Side-chain requirements of a minibinder against a PilZ domain-containing protein

The starting design is an 86-residue helical minibinder that rests against loops and adjoining strands of its target, a PilZ domain-containing protein. All structures and binding outcomes described here are computed, and none has been measured.

Target sequence: MKINHRKEPFRYTFKEPVSFNLFIVSINGVPAPAKPVQALMYDISRSGCGLKMPLALRVDSNQIRVSLNLVLYEEPLQLEGTLRWGREEADNHYYGVQLDIPEHERDRLPRELRLLAGQSKIIVK

Starting design: MSEKEEIKLAVKEIKKKMKKNGIDPKEYEKDFEALINGKASKKSKKRIFKLLKKIAKSGQSIFDDLPGDIGINFIQKVSEEDEKNQ

Here is the predicted structure of the unmutated complex.
Amino acid sequence: MKINHRKEPFRYTFKEPVSFNLFIVSINGVPAPAKPVQALMYDISRSGCGLKMPLALRVDSNQIRVSLNLVLYEEPLQLEGTLRWGREEADNHYYGVQLDIPEHERDRLPRELRLLAGQSKIIVK
Amino acid sequence: MSEKEEIKLAVKEIKKKMKKNGIDPKEYEKDFEALINGKASKKSKKRIFKLLKKIAKSGQSIFDDLPGDIGINFIQKVSEEDEKNQ
């Protein structure tokens, strides 16, 4: 699966993966159970993020919408998106998420990531 | 718990919602039995998927009361996109 390579913004890699709650919103339009899945986020940009979770999902054959509830700096942040690729290695399930960040929220994520970079919690490019 | 037992639990929840929506579970019994026995055709899976969309409207999951990943696994098992079946 290829994300728009030409327009990728700066990617921030966390020194320590960020633990957060993920909800599967729907699979091909069918609502999924409202149960949190604990996930780890390794990196993030304005357009996407990389994560790991214990839930096995067939991303290549299903449209899977997700909601991510996390704290980067101080305040809760809810992000929504679609799984775009998945990979399994030795019982680990890794996924790439395309994020749907609304226009009026576009400055919050970069601001919080710069604050984390100032605290030496991420590697900024 | 075996996959067969998980499918039976999911079917039980589906039947509860069918009755609440005025849909006779008997209309889908052959499809459910085939799915439980691992022999459901693509056509049967598509009928079950459309049923899920019908009874799960309003954004509420049919499977909220089931343990573990049973609901997620069931939805993925019966989900198909139209381009895959052309």

The binder's fourth helix covers a largely hydrophobic patch. Its I72 lies against target I24, I27, P33 and L55, and its I75 against target I27 and V30. Binder Q76 meets target I27 and L57 and hydrogen-bonds to the backbone of target A56 and R58. On either side of this helix, D69 touches target L55 and S79 touches target N28. From the third helix, F49 reaches target N28 and V30, and the following binder loop (A56, S61, D64 and L66) runs along target P31 to K35. Mutations always refer to the binder, and each candidate is made from the best design so far.

1. With K17→T and I72→V, predicted affinity rises above that of the starting design. Position 17, in the first helix, has no stable target contact in either form. The smaller valine at 72 stays against target I27 and L55 but gives up I24 and P33. These contacts do not explain the gain, and neither mutation can be credited alone. Both are carried forward.

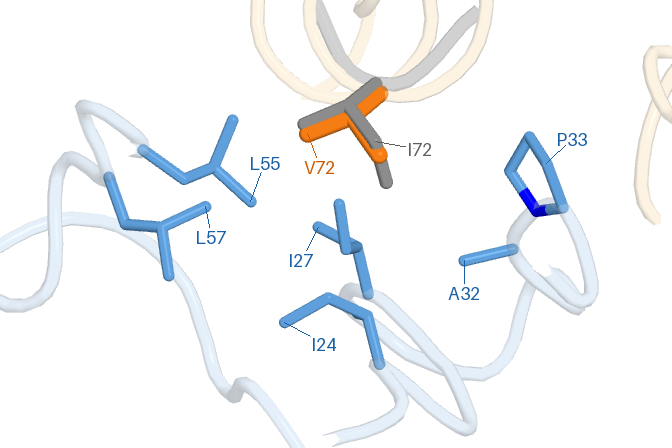
I72→V beside target I24, I27, P33 and L55, with the old side chain in gray, the new one in orange and target residues in blue. Each close-up shows one of several predicted models, with close polar atoms joined by dashes; some don't hold up in repeat predictions, and the text doesn't count them.

2. According to the prediction, the candidate with Q60→D and S79→N binds far worse than the best design so far. Loop position 60 only grazes target P31 before and after. N79 gains a hydrogen bond to target N28, which serine now scarcely reaches, and binder K53 settles against target V30. Added contacts thus accompany a loss that they do not explain, and the candidate is dropped.

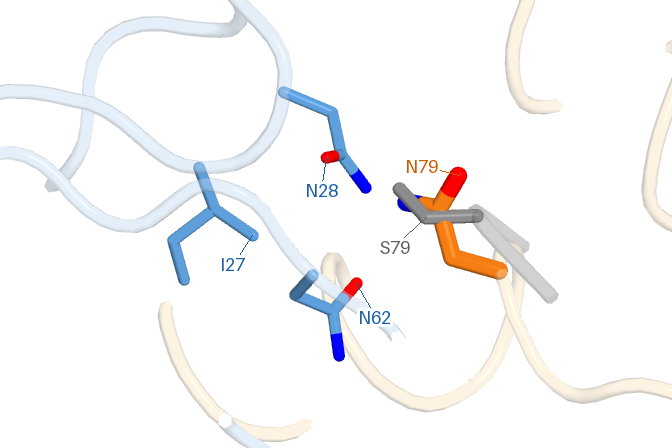
S79→N beside target I27, N28 and N62.

3. The affinity of the candidate with D64→V and S79→N is estimated to be far lower than that of the best design so far. It cannot be placed reliably on the target, so its contacts are unknown. Valine cannot reproduce the side-chain hydrogen bond from D64 to the backbone of target A34, a plausible cost, although S79→N is shared with the previous candidate and may contribute. Neither is kept.

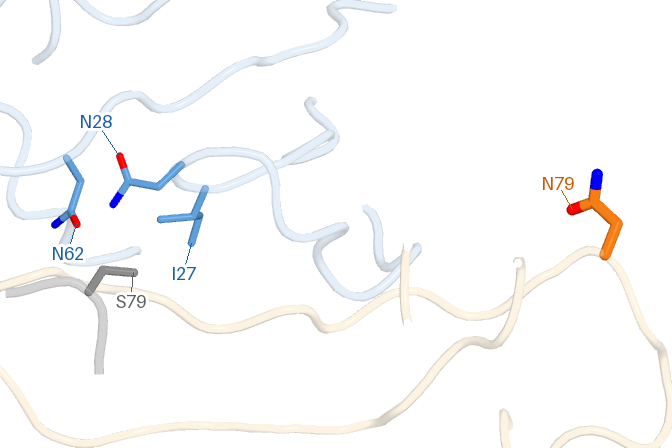
S79→N near target I27, N28 and N62, with the candidate superimposed on the earlier design's pose.

4. With F63→H and I75→M, predicted affinity falls sharply. Beforehand, F63 only brushes target P33, while I75 sits against target I27 and V30. A longer, more flexible methionine may fit there poorly, but no dependable bound arrangement emerges to support that inference. The pair is discarded.

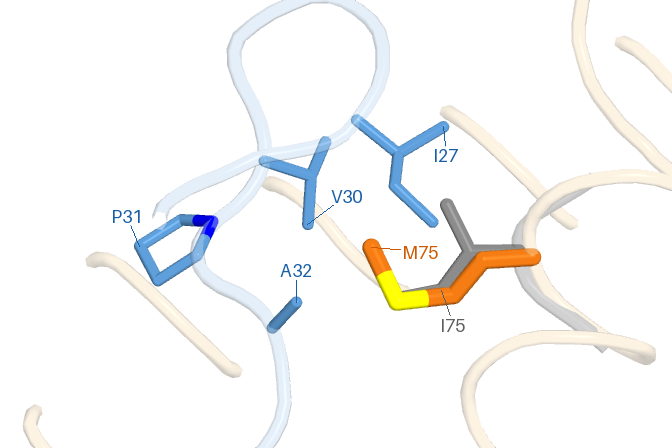
I75→M with target I27, V30, P31 and A32.

5. The prediction has the candidate with F49→M and N73→D binding far worse than the best design so far. Methionine retains the ring's contact with target V30 but not N28, and position 73 remains marginal to target A56. Binder K53 gains target G29 and V30, while binder S61 loses its hold on target P31, A32 and P33. That loosening of the loop may account for the decline, and neither mutation is retained.

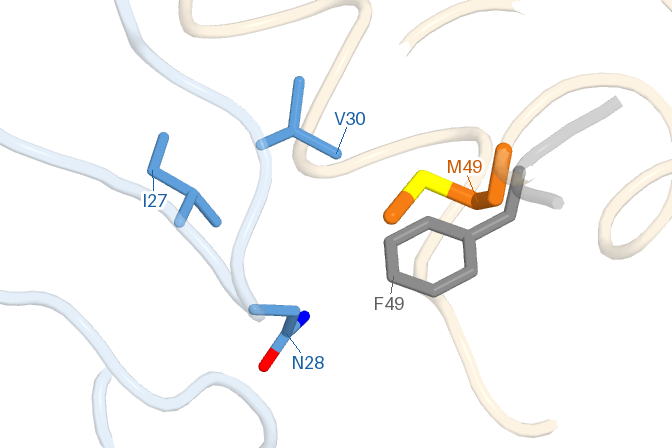
F49→M beside target I27, N28 and V30.

6. For P67→Y and Q76→I, estimated affinity is far below that of the best design so far. Tyrosine loses the proline's faint contact with target K35. Isoleucine lies against target I27 and N62 but lacks the glutamine's hydrogen bonds to target A56 and R58, and binder L52 and S61 also lose contacts. A short, branched side chain may suit position 76 poorly. The candidate is set aside.

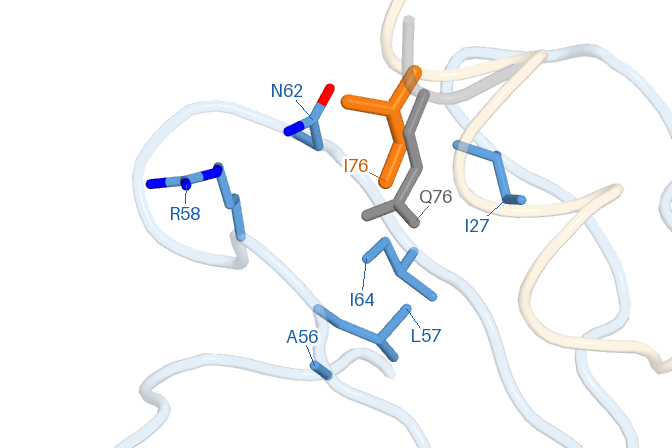
Q76→I among target I27, A56, L57, R58 and N62.

7. With E6→K and Q76→F, computed affinity drops steeply. Position 6, in the first helix, makes no lasting contact either way. Phenylalanine spreads over target I27, L57, N62 and I64, but the hydrogen bonds at 76 disappear and binder V72 leaves target L55. Broader hydrophobic packing apparently does not compensate for the lost link to target R58. Both mutations are rejected.

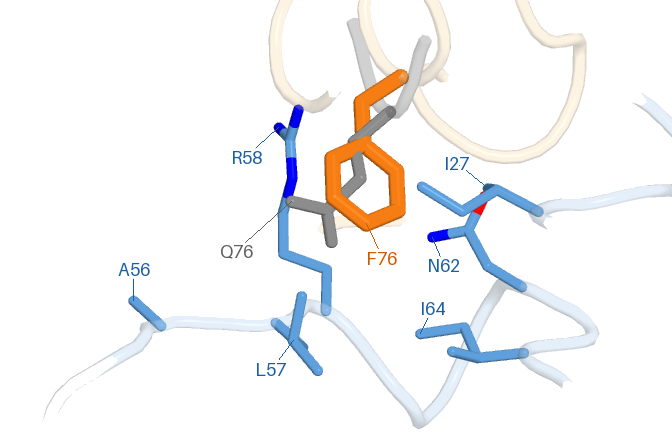
Q76→F among target I27, L57, R58, N62 and I64.

8. According to the prediction, V72→M with E80→H binds far worse than the best design so far. Methionine keeps target I27 and exchanges L55 for I24 and A32. In the loop after the fourth helix, E80 forms a salt bridge with target R58, whereas histidine merely skims target S61. Either the extra length at 72 or the change at 80 could be responsible, and neither is kept.

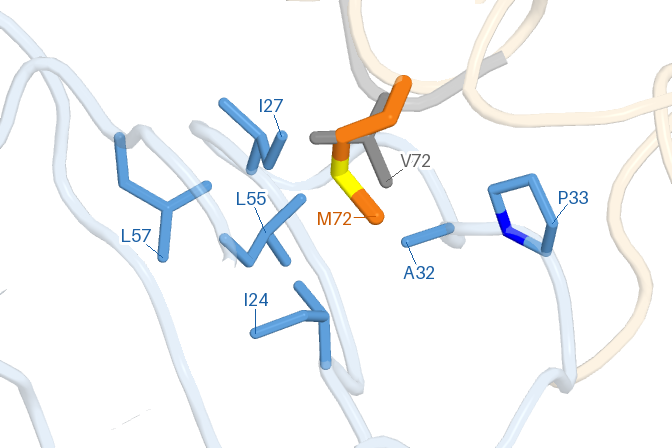
V72→M beside target I24, I27, A32 and L55.

9. The affinity of the candidate with S61→A and D69→P is estimated to be much lower than that of the best design so far. Binder S61 hydrogen-bonds to the backbone of target P31 and nestles against A32 and P33; alanine, lacking the hydroxyl, hardly reaches them. Proline preserves the contact with target L55, although binder V72 loses it. The missing hydroxyl is a likely cost, and proline may also constrain the loop. The pair is dropped.

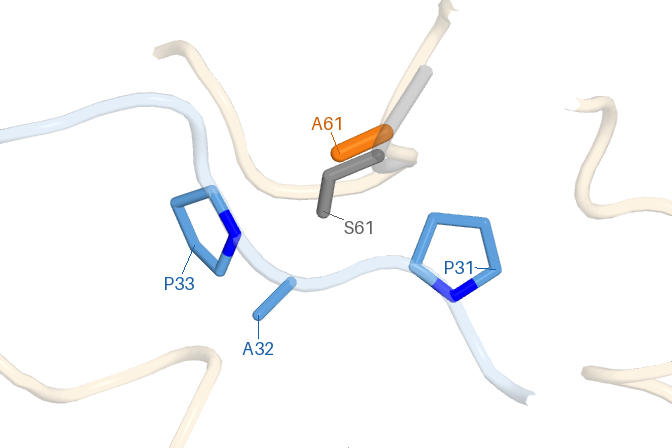
S61→A beside target P31, A32 and P33.

10. With V72→I and Q76→E, predicted affinity goes down. The restored isoleucine meets target I24 and I27 instead of I27 and L55. Glutamate keeps hydrogen bonds to target R58 but loses the one to target A56, consistent with a carboxylate's inability to donate as an amide does. The two effects cannot be separated, and V72 and Q76 stay.

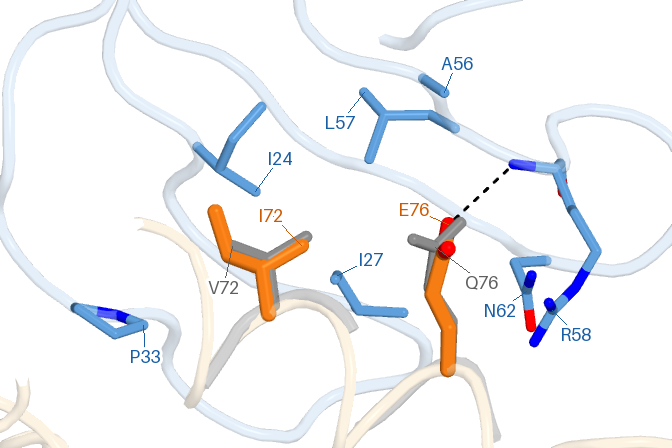
V72→I and Q76→E with target I24, I27, A56, L57 and R58.

11. The candidate with L52→Q and S61→A is predicted to bind far worse than the best design so far. In the third helix, L52 rests on target V30, which the polar glutamine scarcely touches, although binder K53 gains contact there. Alanine again loses the hydrogen bond to target P31. This strengthens the case for serine without isolating it, and both mutations are discarded.

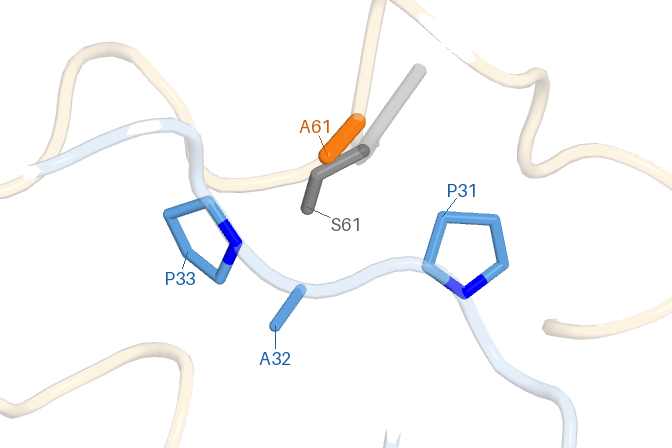
S61→A alongside the target loop residues P31, A32 and P33.

12. For I75→V and K77→D, estimated affinity is lower than that of the best design so far. Valine still covers target I27 and V30, and aspartate forms a salt bridge with target R58, which the like-charged lysine only brushes. However, binder S61 loses its contacts with target P31 to P33, which may outweigh the new charge pair. The candidate is not retained.

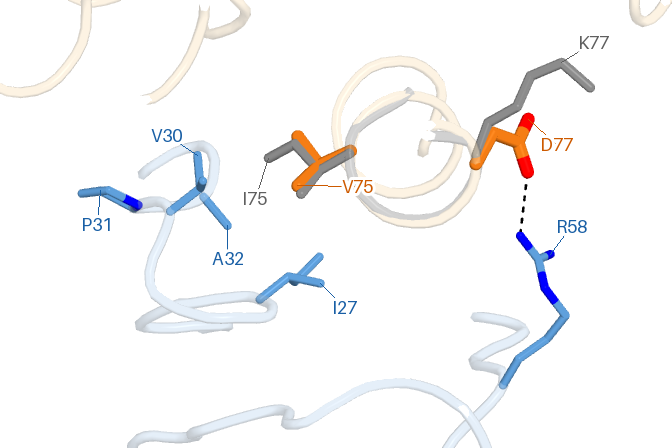
I75→V and K77→D with target I27, V30 and R58.

13. With S61→L and E80→Q, modelled affinity falls by a wide margin. Leucine, bulkier than serine and without its hydroxyl, makes no stable contact with the target loop. Neutral glutamine loses the salt bridge and only grazes target R58. Either loss could contribute, though the result matches the other replacements of binder S61. Neither mutation is kept.

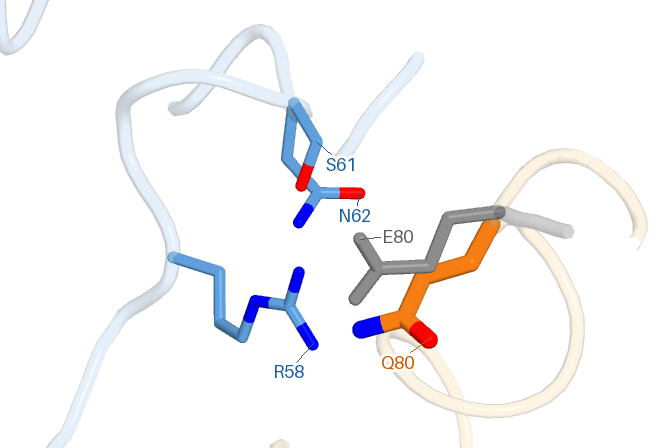
E80→Q near target R58, S61 and N62.

14. According to the prediction, N73→I with E80→D binds worse than the best design so far. Isoleucine loses the asparagine's slight contact with target A56. Aspartate keeps the negative charge at 80 but no longer engages target R58, presumably because it is shorter. Binder V72 gains target I24 without reversing the result, and the pair is dropped.

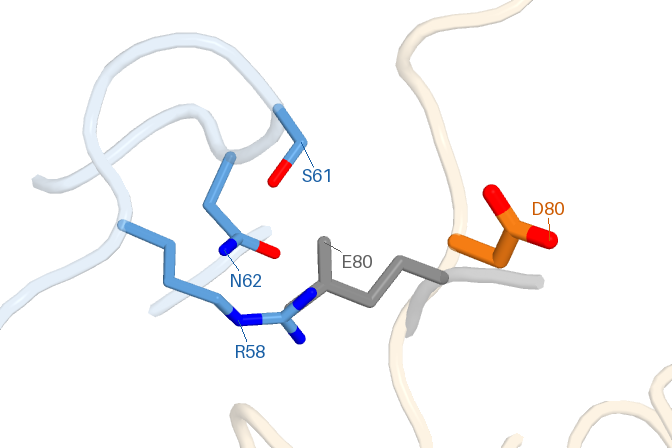
E80→D near target R58, S61 and N62.

15. The affinity of the candidate with D69→M and E80→K is estimated to be higher than that of the best design so far. Where aspartate touches only target L55, methionine spans K35, V37 and L55. Binder D64 adds a backbone hydrogen bond to target K35, and V72 shifts from target L55 to I24 and P33. Lysine forfeits the salt bridge to target R58 and only skims target S61 and N62, so that bridge is dispensable here. Nonpolar packing at 69 is a plausible explanation, though it is not tested alone. Both mutations are carried forward.

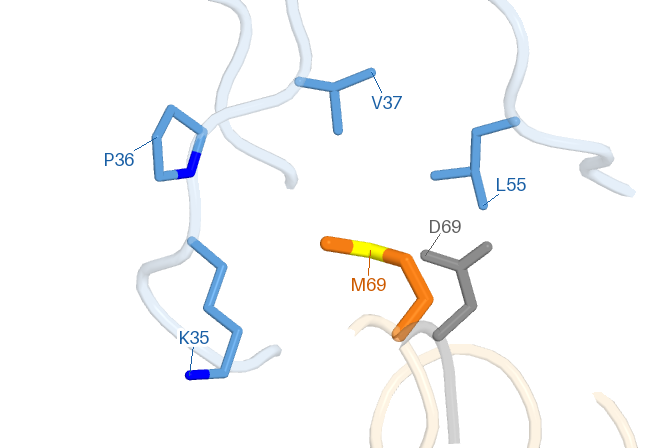
D69→M beside target K35, P36, V37 and L55.

16. With F49→L and Q76→M, predicted affinity goes up. Leucine largely withdraws from target N28 and V30. Methionine gives up the glutamine's side-chain hydrogen bonds but lies along target I27, L57 and R58 and, unlike isoleucine or phenylalanine, keeps its own backbone bonded to R58. Binder S79 and K80 add backbone hydrogen bonds to that same arginine. A flexible, unbranched chain may fill this site without displacing the backbone. The pair becomes part of the best design so far.

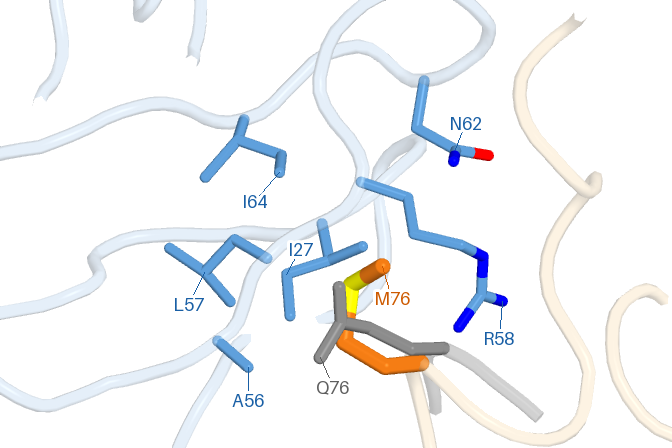
Q76→M among target I27, A56, L57 and R58.

17. The candidate with L49→G and K77→V is predicted to bind far worse than the best design so far. Both positions are peripheral: glycine retains only a faint contact with target V30, and valine loses a faint one with target R58. Yet binder M69 loses target K35, and M76 loses its packing and hydrogen bond with target R58. Glycine and valine both favor helices less than the residues they replace, so the damage may be indirect. Neither is kept.

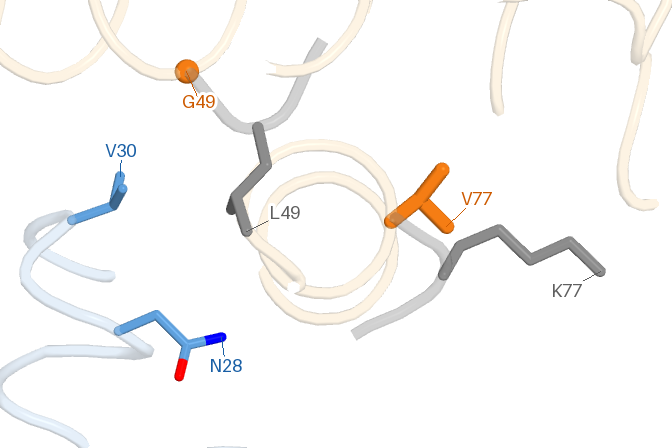
L49→G and K77→V, shown with target N28 and V30.

The best design overall is candidate 16, which carries K17→T, F49→L, D69→M, I72→V, Q76→M and E80→K. It is predicted to bind far better than the starting design, and its interface is modelled with confidence.

Final design: MSEKEEIKLAVKEIKKTMKKNGIDPKEYEKDFEALINGKASKKSKKRILKLLKKIAKSGQSIFDDLPGMIGVNFIMKVSKEDEKNQ

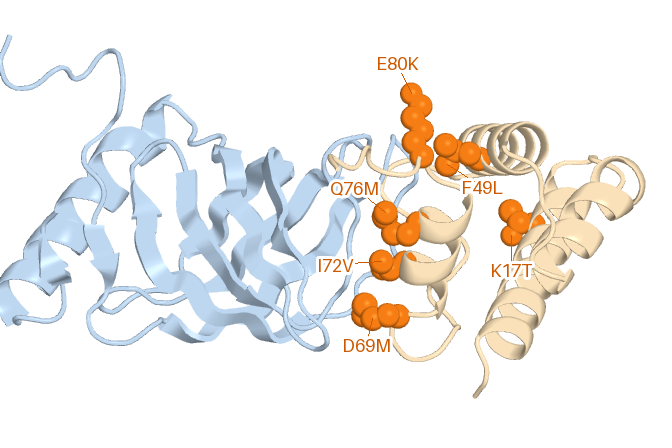
The final complex, with the target in pale blue, the binder in pale orange and side chains that differ from the start as orange spheres.

Because the mutations come in pairs, preferences at single positions remain inferences. The predictions favor a hydrophobic face fitted to target I24, I27, V30, V37, L55 and L57. In the binder this means methionine at 69 and 76, a compact valine at 72, isoleucine at 75 and leucine at 52.

They also favor hydrogen bonds on both sides of that face. On one side, a small hydroxyl-bearing residue at binder position 61 and aspartate at 64 engage the backbone of target P31 and A34, while the binder backbone at 64 and 66 holds target K35. On the other, binder residues 76 and 79 to 82 engage target R58 to N62, with E81 supplying a salt bridge to R58 in the final design.

The predictions disfavor candidates that replace or dislodge binder S61, or that place isoleucine or phenylalanine at 76, methionine at 72 or 75, asparagine at 79, or glycine at 49. An added contact or charge pair is no assurance of better predicted binding; the favored designs fit the hydrophobic patch while keeping their hydrogen bonds to both target loops.